# Mutations in a minibinder designed against FosA

The starting design is a helical minibinder of 91 residues that sits against loops, strands and a helix of its target, the glutathione transferase FosA from Actinomycetes.

Target sequence: MPSLPGVDHIALTVVDVEKSSAFYATLLGIQPSSTMNDGAFLRKKFTLAGGLGLGLTEHQPSEGADPFNEQNPGLDHVGFSVAEISQLEQWASHLESMGVLHSGLVDASYGTVLSFKDPDGIALEFFTPSTPA

Starting design: GSSGESVTIEEVKKLAVEVRKKPGDKELAEELMRKFAKLGEQLKFPGNNLSKEFNLFYIKKLFRGKSNESIGETLYQNLNGIERFLKEQQQ

The predicted pose of the binder on its target:
């Protein structure tokens, strides 16, 4: 059997890569690690903890697709792992300083979740697992 | 009834406090969510999800199954954040 691979990166389609890049830069406290300008699309990539890439892709031209809807097959949400609940409280305050509506801390069987949305309505969360891996 | 009137952040904050104090009053919690949605509609700052993405449908989904205490507390904290954000935009 080949070795189990990890996830190297995920790319999100966004309407305006500059606007989305500014949002994620402020949200995460980092700048994009790379930029790709190809005639078919513009992409900026953030490198997260552990090396996973989060790409933001603006297609040219926009296809006129419907807004993000987690009920369509595809992406339901993106979860950012957070080690401790006290850090989730700090993230909630950070979202508040950005003027971003959030759910507050919500307990579920798998952990504690702090839900919000990006500028395109893409569903995001910070979460702390109830059982460490 | 009078949900067509404009609302202020201070009015919605007061309602959030009342909702937190009245755990059995589901109609009051729904009124809070409607007023919050109206406030979001009134806020016209570009790129903010509040004016476009935070409508009554989304707000109700976000708080489905939550207690009045949770709804009131969370929306109050969100309103504090909105106030700070708007203040910083004026600087």
């Amino acid at each position: 059997m080949p070795s189990l691979p990890g996830v190297d990166h995920i790319a999100l389609t966004v309407v305006d890569v500059e606007k989305s890049s500014a949002f994620y830069a402020t949200l995460l406290g980092i700048q994009p690690s790379s930029t790709m300008n190809d005639g078919a699309f513009l992409r900026k990539k953030f490198t997260l903890a552990g090396g996973l890439g989060l790409g933001l892709t603006e297609h040219q031209p926009s296809e006129g697709a419907d807004p993000f809807n987690e009920q369509n097959p595809g992406l339901d949400h993106v979860g950012f792992s957070v080690a401790e609940i006290s850090q989730l409280e700090q993230w909630a305050s950070h979202l508040e300083s950005m003027g971003v509506l959030h759910s507050g801390l919500v307990d579920a069987s798998y952990g504690t979740v702090l839900s919000f949305k990006d500028p395109d309505g893409i569903a995001l969360e910070f979460f702390t697992p109830s059982t460490p891996a | 009834g009078s949900s067509g009137e404009s609302v202020t952040i201070e009015e919605v904050k007061k309602l959030a406090v009342e909702v937190r104090k009245k755990p059995g009053d589901k109609e009051l919690a729904e009124e809070l969510m409607r007023k919050f949605a109206k406030l979001g509609e009134q806020l016209k700052f570009p790129g903010n999800n509040l004016s476009k993405e935070f409508n009554l449908f989304y707000i109700k989904k976000l708080f489905r199954g939550k207690s009045n205490e949770s709804i009131g507390e969370t929306l109050y904290q969100n309103l504090n954040g909105i106030e700070r954000f708007l203040k910083e935009q004026q600087q």

The interface centers on L101, in a target loop, which is surrounded by binder F36 from helix 2, F54, Y58 and L62 from helix 3, and N78 from helix 4. N78 also hydrogen bonds to the backbone of target H102. Farther out, binder F85 rests on target M98 and G99, binder T74 on target S103, and binder K66 on target V106. Binder K61 and R84 form salt bridges with target E70 and E96, respectively.

All structures, and all gains, losses and neutral effects, are computational estimates rather than measurements. Each design below mutates the binder of the working design, meaning the best so far, and is compared with it.

1. Mutating Y to V at position 58 weakens predicted binding. The tyrosine, on helix 3, lies against target L101 and K117, whereas the valine design cannot be placed reliably. A short, branched side chain probably cannot cover the surface that the aromatic ring spans. Y58 stays.

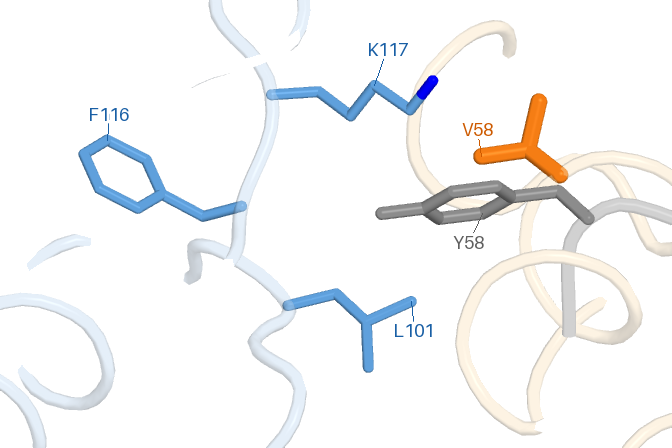
Y to V at position 58, with the old side chain in gray, the new one in orange, and target L101, F116 and K117 in blue. In every panel, a dashed line is a polar contact in that particular model; the text counts only contacts that most of the models share.

2. With G to Q at position 47, predicted binding is essentially unchanged. Both residues only graze target K19 from a binder loop, so the added amide finds little to do. Elsewhere, binder R84 loses its salt bridge to target E96 at no evident cost. The mutation is not kept.

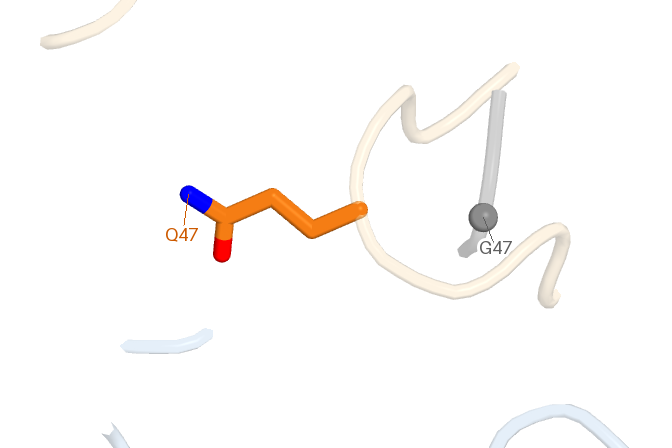
G to Q at position 47, with the old binder overlaid on the new pose and no target residue near enough to draw.

3. Changing K to R at position 66 improves predicted binding. This loop residue trades a contact with target V106 for a hydrogen bond to the backbone of target S103. Both side chains are positive, so the gain may come from the reach and hydrogen-bonding geometry of arginine's guanidinium group. This becomes the working design.

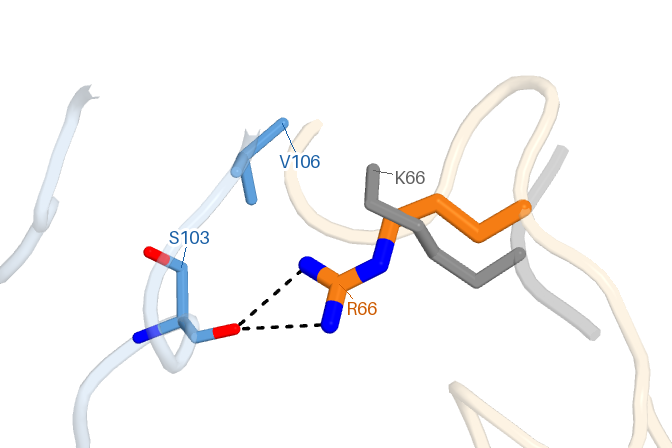
K to R at position 66, beside target S103 and V106.

4. A design combining Y to F at position 58 with F to W at position 85 scores about level with the working design. F58 keeps the contact with target K117 and adds target F116. W85 still covers target S97, M98 and G99, and gains a hydrogen bond to the M98 backbone. These aromatic exchanges appear tolerable as a pair, but their extra contacts bring no net benefit, and neither is retained.

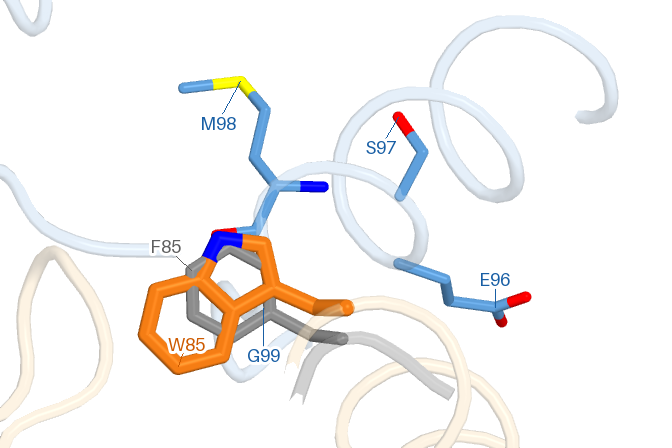
F to W at position 85, with target E96, S97, M98 and G99.

5. Predicted binding is far weaker after F to W at position 36 and E to P at position 53. Beforehand, F36 touches target L101, and E53 skirts target K117 and P119 through G121; afterward, no dependable complex emerges. Proline lacks a backbone amide hydrogen and may disrupt helix 3, while tryptophan may crowd L101. Their effects cannot be separated, and both are dropped.

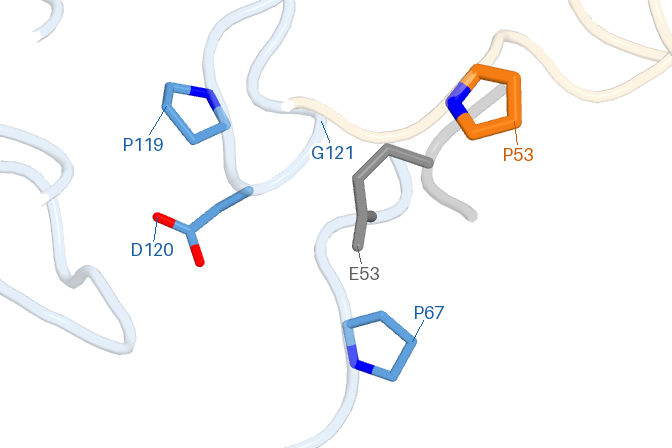
E to P at position 53, overlaid on the earlier pose near target P67, P119, D120 and G121.

6. The mutation R to T at position 84 leaves predicted binding much the same. Arginine reaches from helix 4 to pair with target E96, while threonine makes no lasting target contact. This salt bridge therefore seems to contribute little, as is common for charge pairs exposed to water. The working design keeps R84.

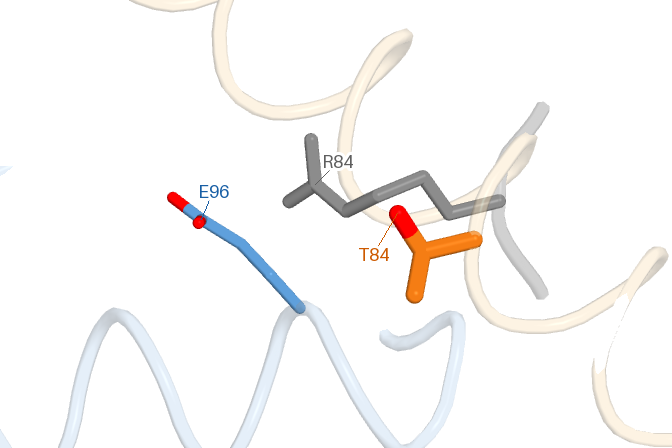
R to T at position 84, near target E96.

7. The design with R to Y at position 66 scores below the working design. Tyrosine also hydrogen bonds to the backbone of target S103, and it touches target V106. Binder N49 gains packing and a backbone hydrogen bond at target P119, and binder F63 replaces T74 against target S103. The contacts do not readily explain the decline, though the lost positive charge may matter. R66 stays.

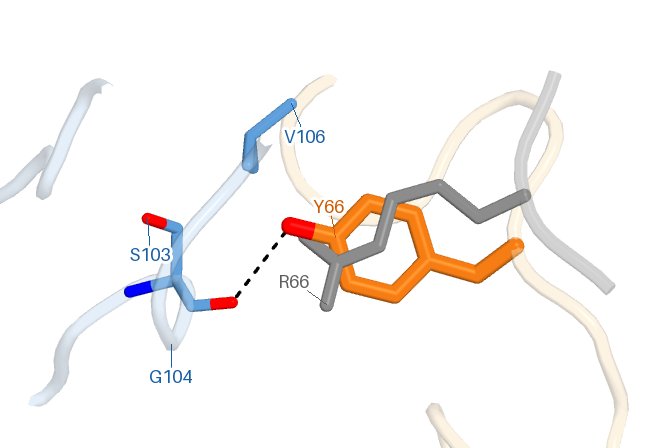
R to Y at position 66, with target S103, G104 and V106.

8. Changing G to D at position 81 greatly reduces predicted binding. The glycine, on helix 4, lies just within reach of target E96, and the aspartate design has no well-defined placement. Aspartate probably brings both unwanted bulk and a repelling charge close to that glutamate. It is discarded.

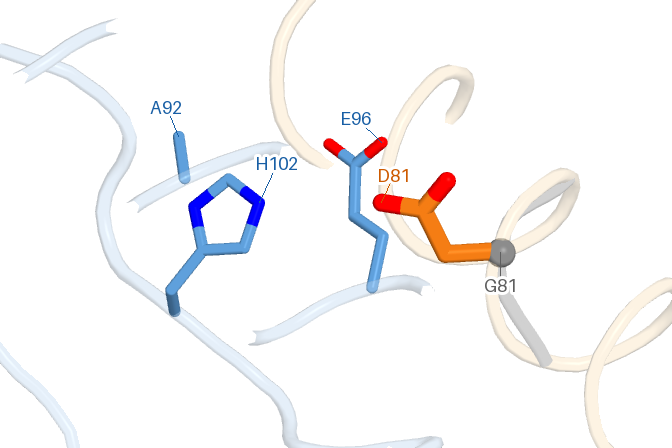
G to D at position 81, overlaid on the earlier pose near target A92, E96 and H102.

9. With R to D at position 66, the design is expected to be a much weaker binder. Arginine bonds to the backbone of target S103, but with aspartate the binder's position becomes uncertain. Aspartate is short, negative and unable to donate a side-chain hydrogen bond, any of which could contribute. Arginine is retained.

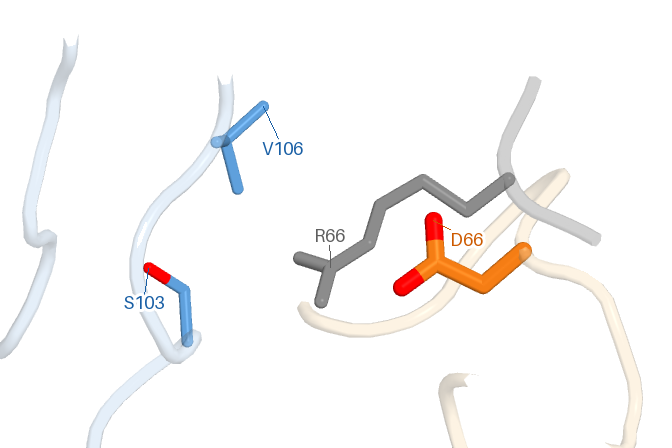
R to D at position 66, beside target S103 and V106.

10. Together, F to Y at position 45 and L to Q at position 62 sharply reduce predicted binding. F45, in a loop, only brushes target G99, while L62, on helix 3, presses against target L101 and S103. The new design yields no trustworthy arrangement. A polar amide in the nonpolar cluster around L101 is a plausible cause, although neither mutation is tested alone. Both are set aside.

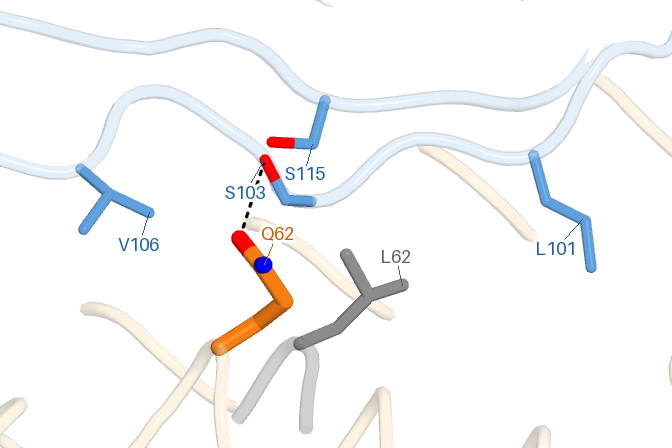
L to Q at position 62, with target L101, S103, V106 and S115.

11. The design carrying N to Q at position 78 scores far below the working design. Asparagine fits against target L101 and H102 and hydrogen bonds to the H102 backbone. Glutamine offers the same amide on a chain one carbon longer, yet the binder can no longer be positioned with confidence. This suggests that the site demands an exact reach, and N78 stays.

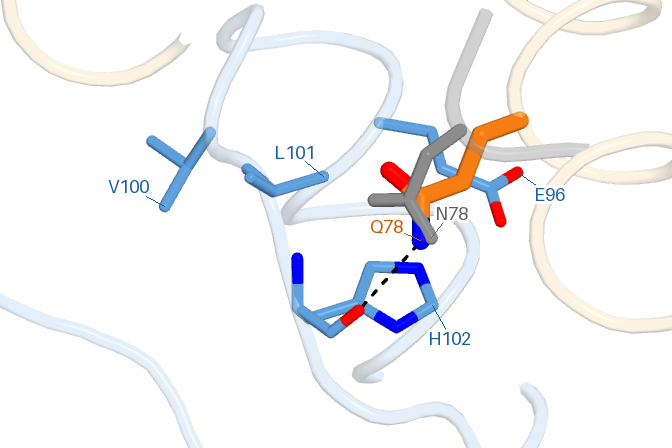
N to Q at position 78, among target E96, V100, L101 and H102.

12. Predicted binding holds roughly steady with F to E at position 36 and F to M at position 54. Both phenylalanines contact target L101; E36 still does, while M54 lies against target P67. Binder P46, L62 and I82 gain contacts with target F23, S115 and G99, respectively. These additions may offset the lost rings, or the rings may matter less than their location suggests. The pair is not carried forward.

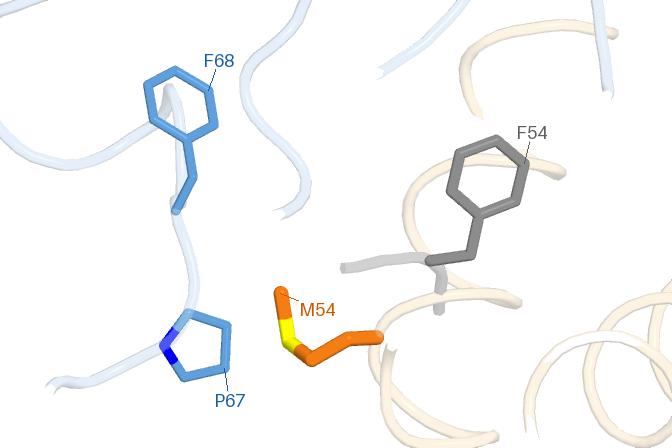
F to M at position 54, near target P67 and F68, with the old binder overlaid on the new pose.

13. Mutating G to A at position 81 makes predicted binding weaker. The new methyl group presses on target E96, which glycine scarcely reaches, and the binder shifts. Binder F54, K61 and L62 gain packing with target P67, E70 and S115, respectively, but binder N78 loses its packing against target H102. Since aspartate also fares poorly here, helix 4 probably needs the close approach that glycine allows. G81 stays.

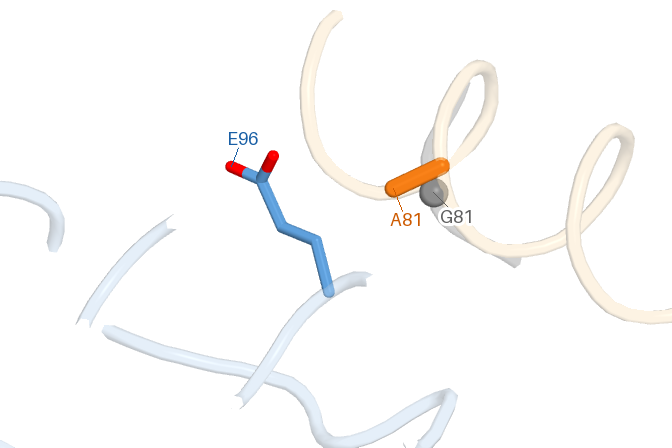
G to A at position 81, next to target E96.

14. After L to R at position 75, the design is expected to be a far weaker binder. Leucine makes only slight contact with target L101, yet the arginine design has no reliable fit to the target. L75 may mainly support the binder's own helix packing, where a charge would be costly to bury. The mutation is rejected.

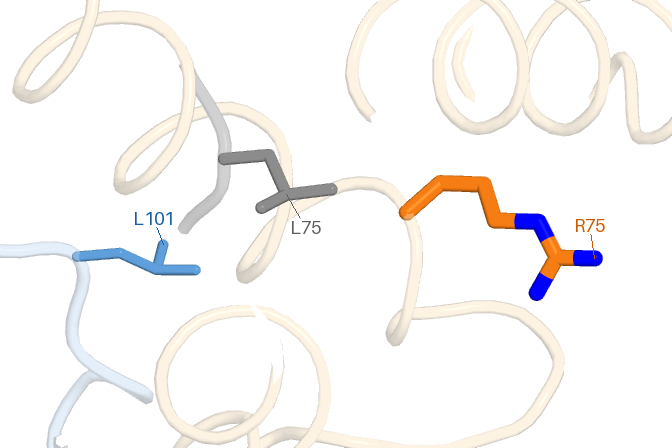
L to R at position 75, overlaid on the earlier pose beside target L101.

15. Pairing F to M at position 63 with L to P at position 75 leaves predicted binding much weaker. F63, on helix 3, and L75 make only glancing contacts with target S103 and L101, respectively, and the new complex is too uncertain to interpret. Proline may distort helix 4, which carries N78, though methionine could share responsibility. Neither is kept.

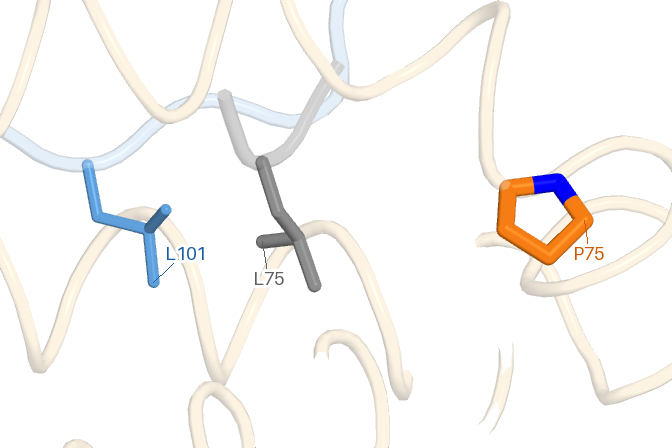
L to P at position 75, overlaid on the earlier pose beside target L101.

16. With Q to R at position 77, predicted binding is far stronger. Glutamine hardly reaches target E96, whereas arginine lies along it and forms salt bridges with both E89 and E96 on the target helix. Binder R84 gives up its own bridge to E96. Position 77 appears better placed on helix 4 to present a long, positive side chain to this acidic patch. This becomes the working design, carrying R66 and R77.

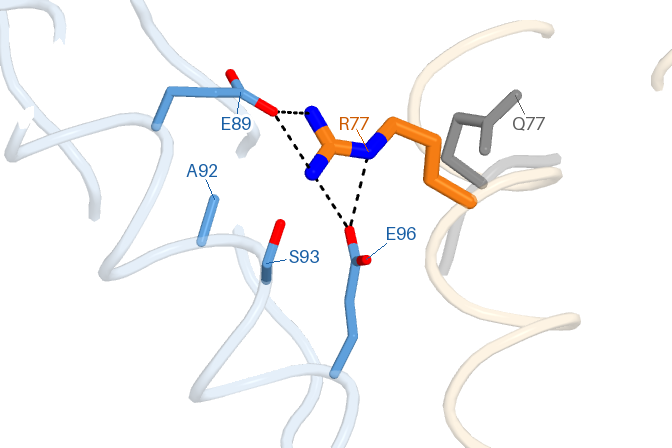
Q to R at position 77, with target E89, A92, S93 and E96.

17. Combining R to K at position 66 with E to S at position 88 reduces predicted binding. Lysine returns to target V106 and forfeits the hydrogen bond to target S103. Serine, on helix 4, loses a faint contact with target S97, and binder N78 no longer rests against target H102. Design 3 suggests that the return to lysine accounts for at least part of the decline. Both mutations are dropped.

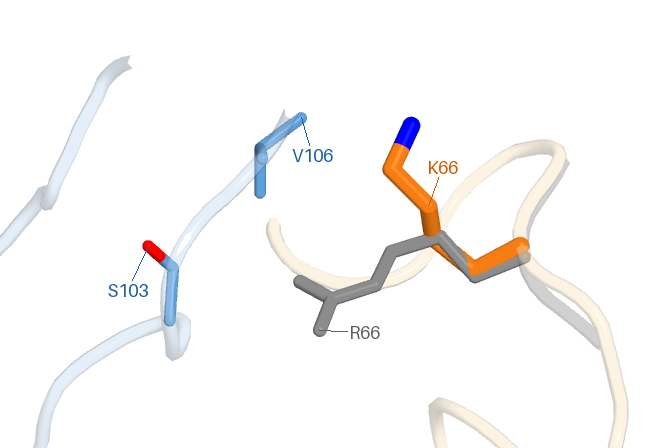
R to K at position 66, beside target S103 and V106.

18. The design with G to L at position 40 and F to L at position 45 scores above the working design. Neither old residue holds a steady target contact in that design. Now L40, on helix 2, lightly touches target L101, and L45 grazes target G99. Binder F54 gains contacts with target K117 and G121, and binder Y58 gains a hydrogen bond to the backbone of target F116. The benefit may thus be indirect, through repacking that settles helix 3, and cannot be assigned to either leucine alone. Both are kept.

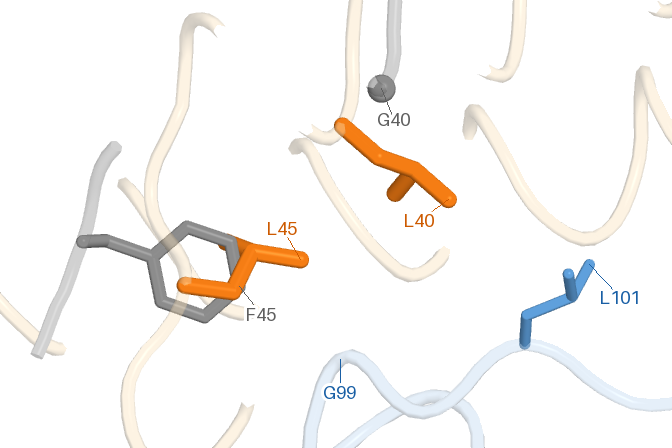
G to L at position 40 and F to L at position 45, with target G99 and L101.

Design 18 is the best overall. It carries G to L at position 40, F to L at position 45, K to R at position 66 and Q to R at position 77. It scores far above the starting design, and its interface is modelled with confidence.

Final design: GSSGESVTIEEVKKLAVEVRKKPGDKELAEELMRKFAKLLEQLKLPGNNLSKEFNLFYIKKLFRGRSNESIGETLYRNLNGIERFLKEQQQ

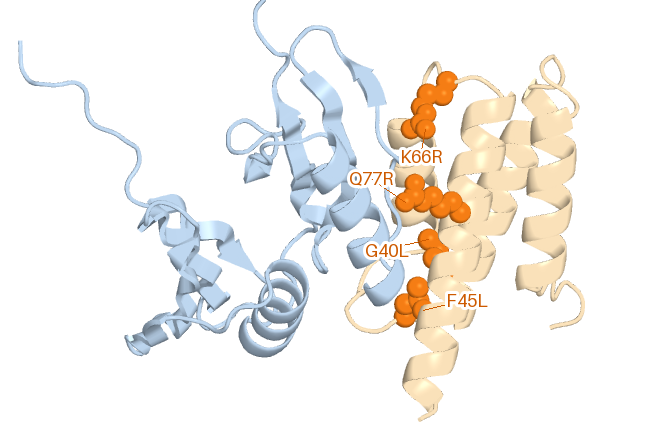
The whole final complex, with the target in pale blue, the binder in pale orange, and side chains that differ from the start as orange spheres.

Against FosA, the predictions favor a largely nonpolar pocket around target L101, formed in the final binder by F36, Y58, I59 and L62. Position 58 appears to need an aromatic ring, and tyrosine there also bonds to the backbone of target F116 and K117. Asparagine at position 78 anchors the pocket to the backbone of target H102. Around this center, the predictions favor arginine at position 77 for target E89 and E96, arginine at position 66 for the target S103 backbone, and leucines at positions 40 and 45 as a pair. Binder K61 pairs with target E70, and an aromatic residue at position 85 covers target M98 and G99. Positions 47 and 84 seem more permissive, as do 36 and 54 when changed together to glutamate and methionine.

The predictions disfavor adding a side chain at position 81, lengthening the amide at 78, putting valine at 58, placing a positive charge at 75, or replacing arginine at 66, especially with aspartate. Proline in helix 3 or 4 and a polar residue at position 62 also look best avoided, although that evidence comes only from paired mutations.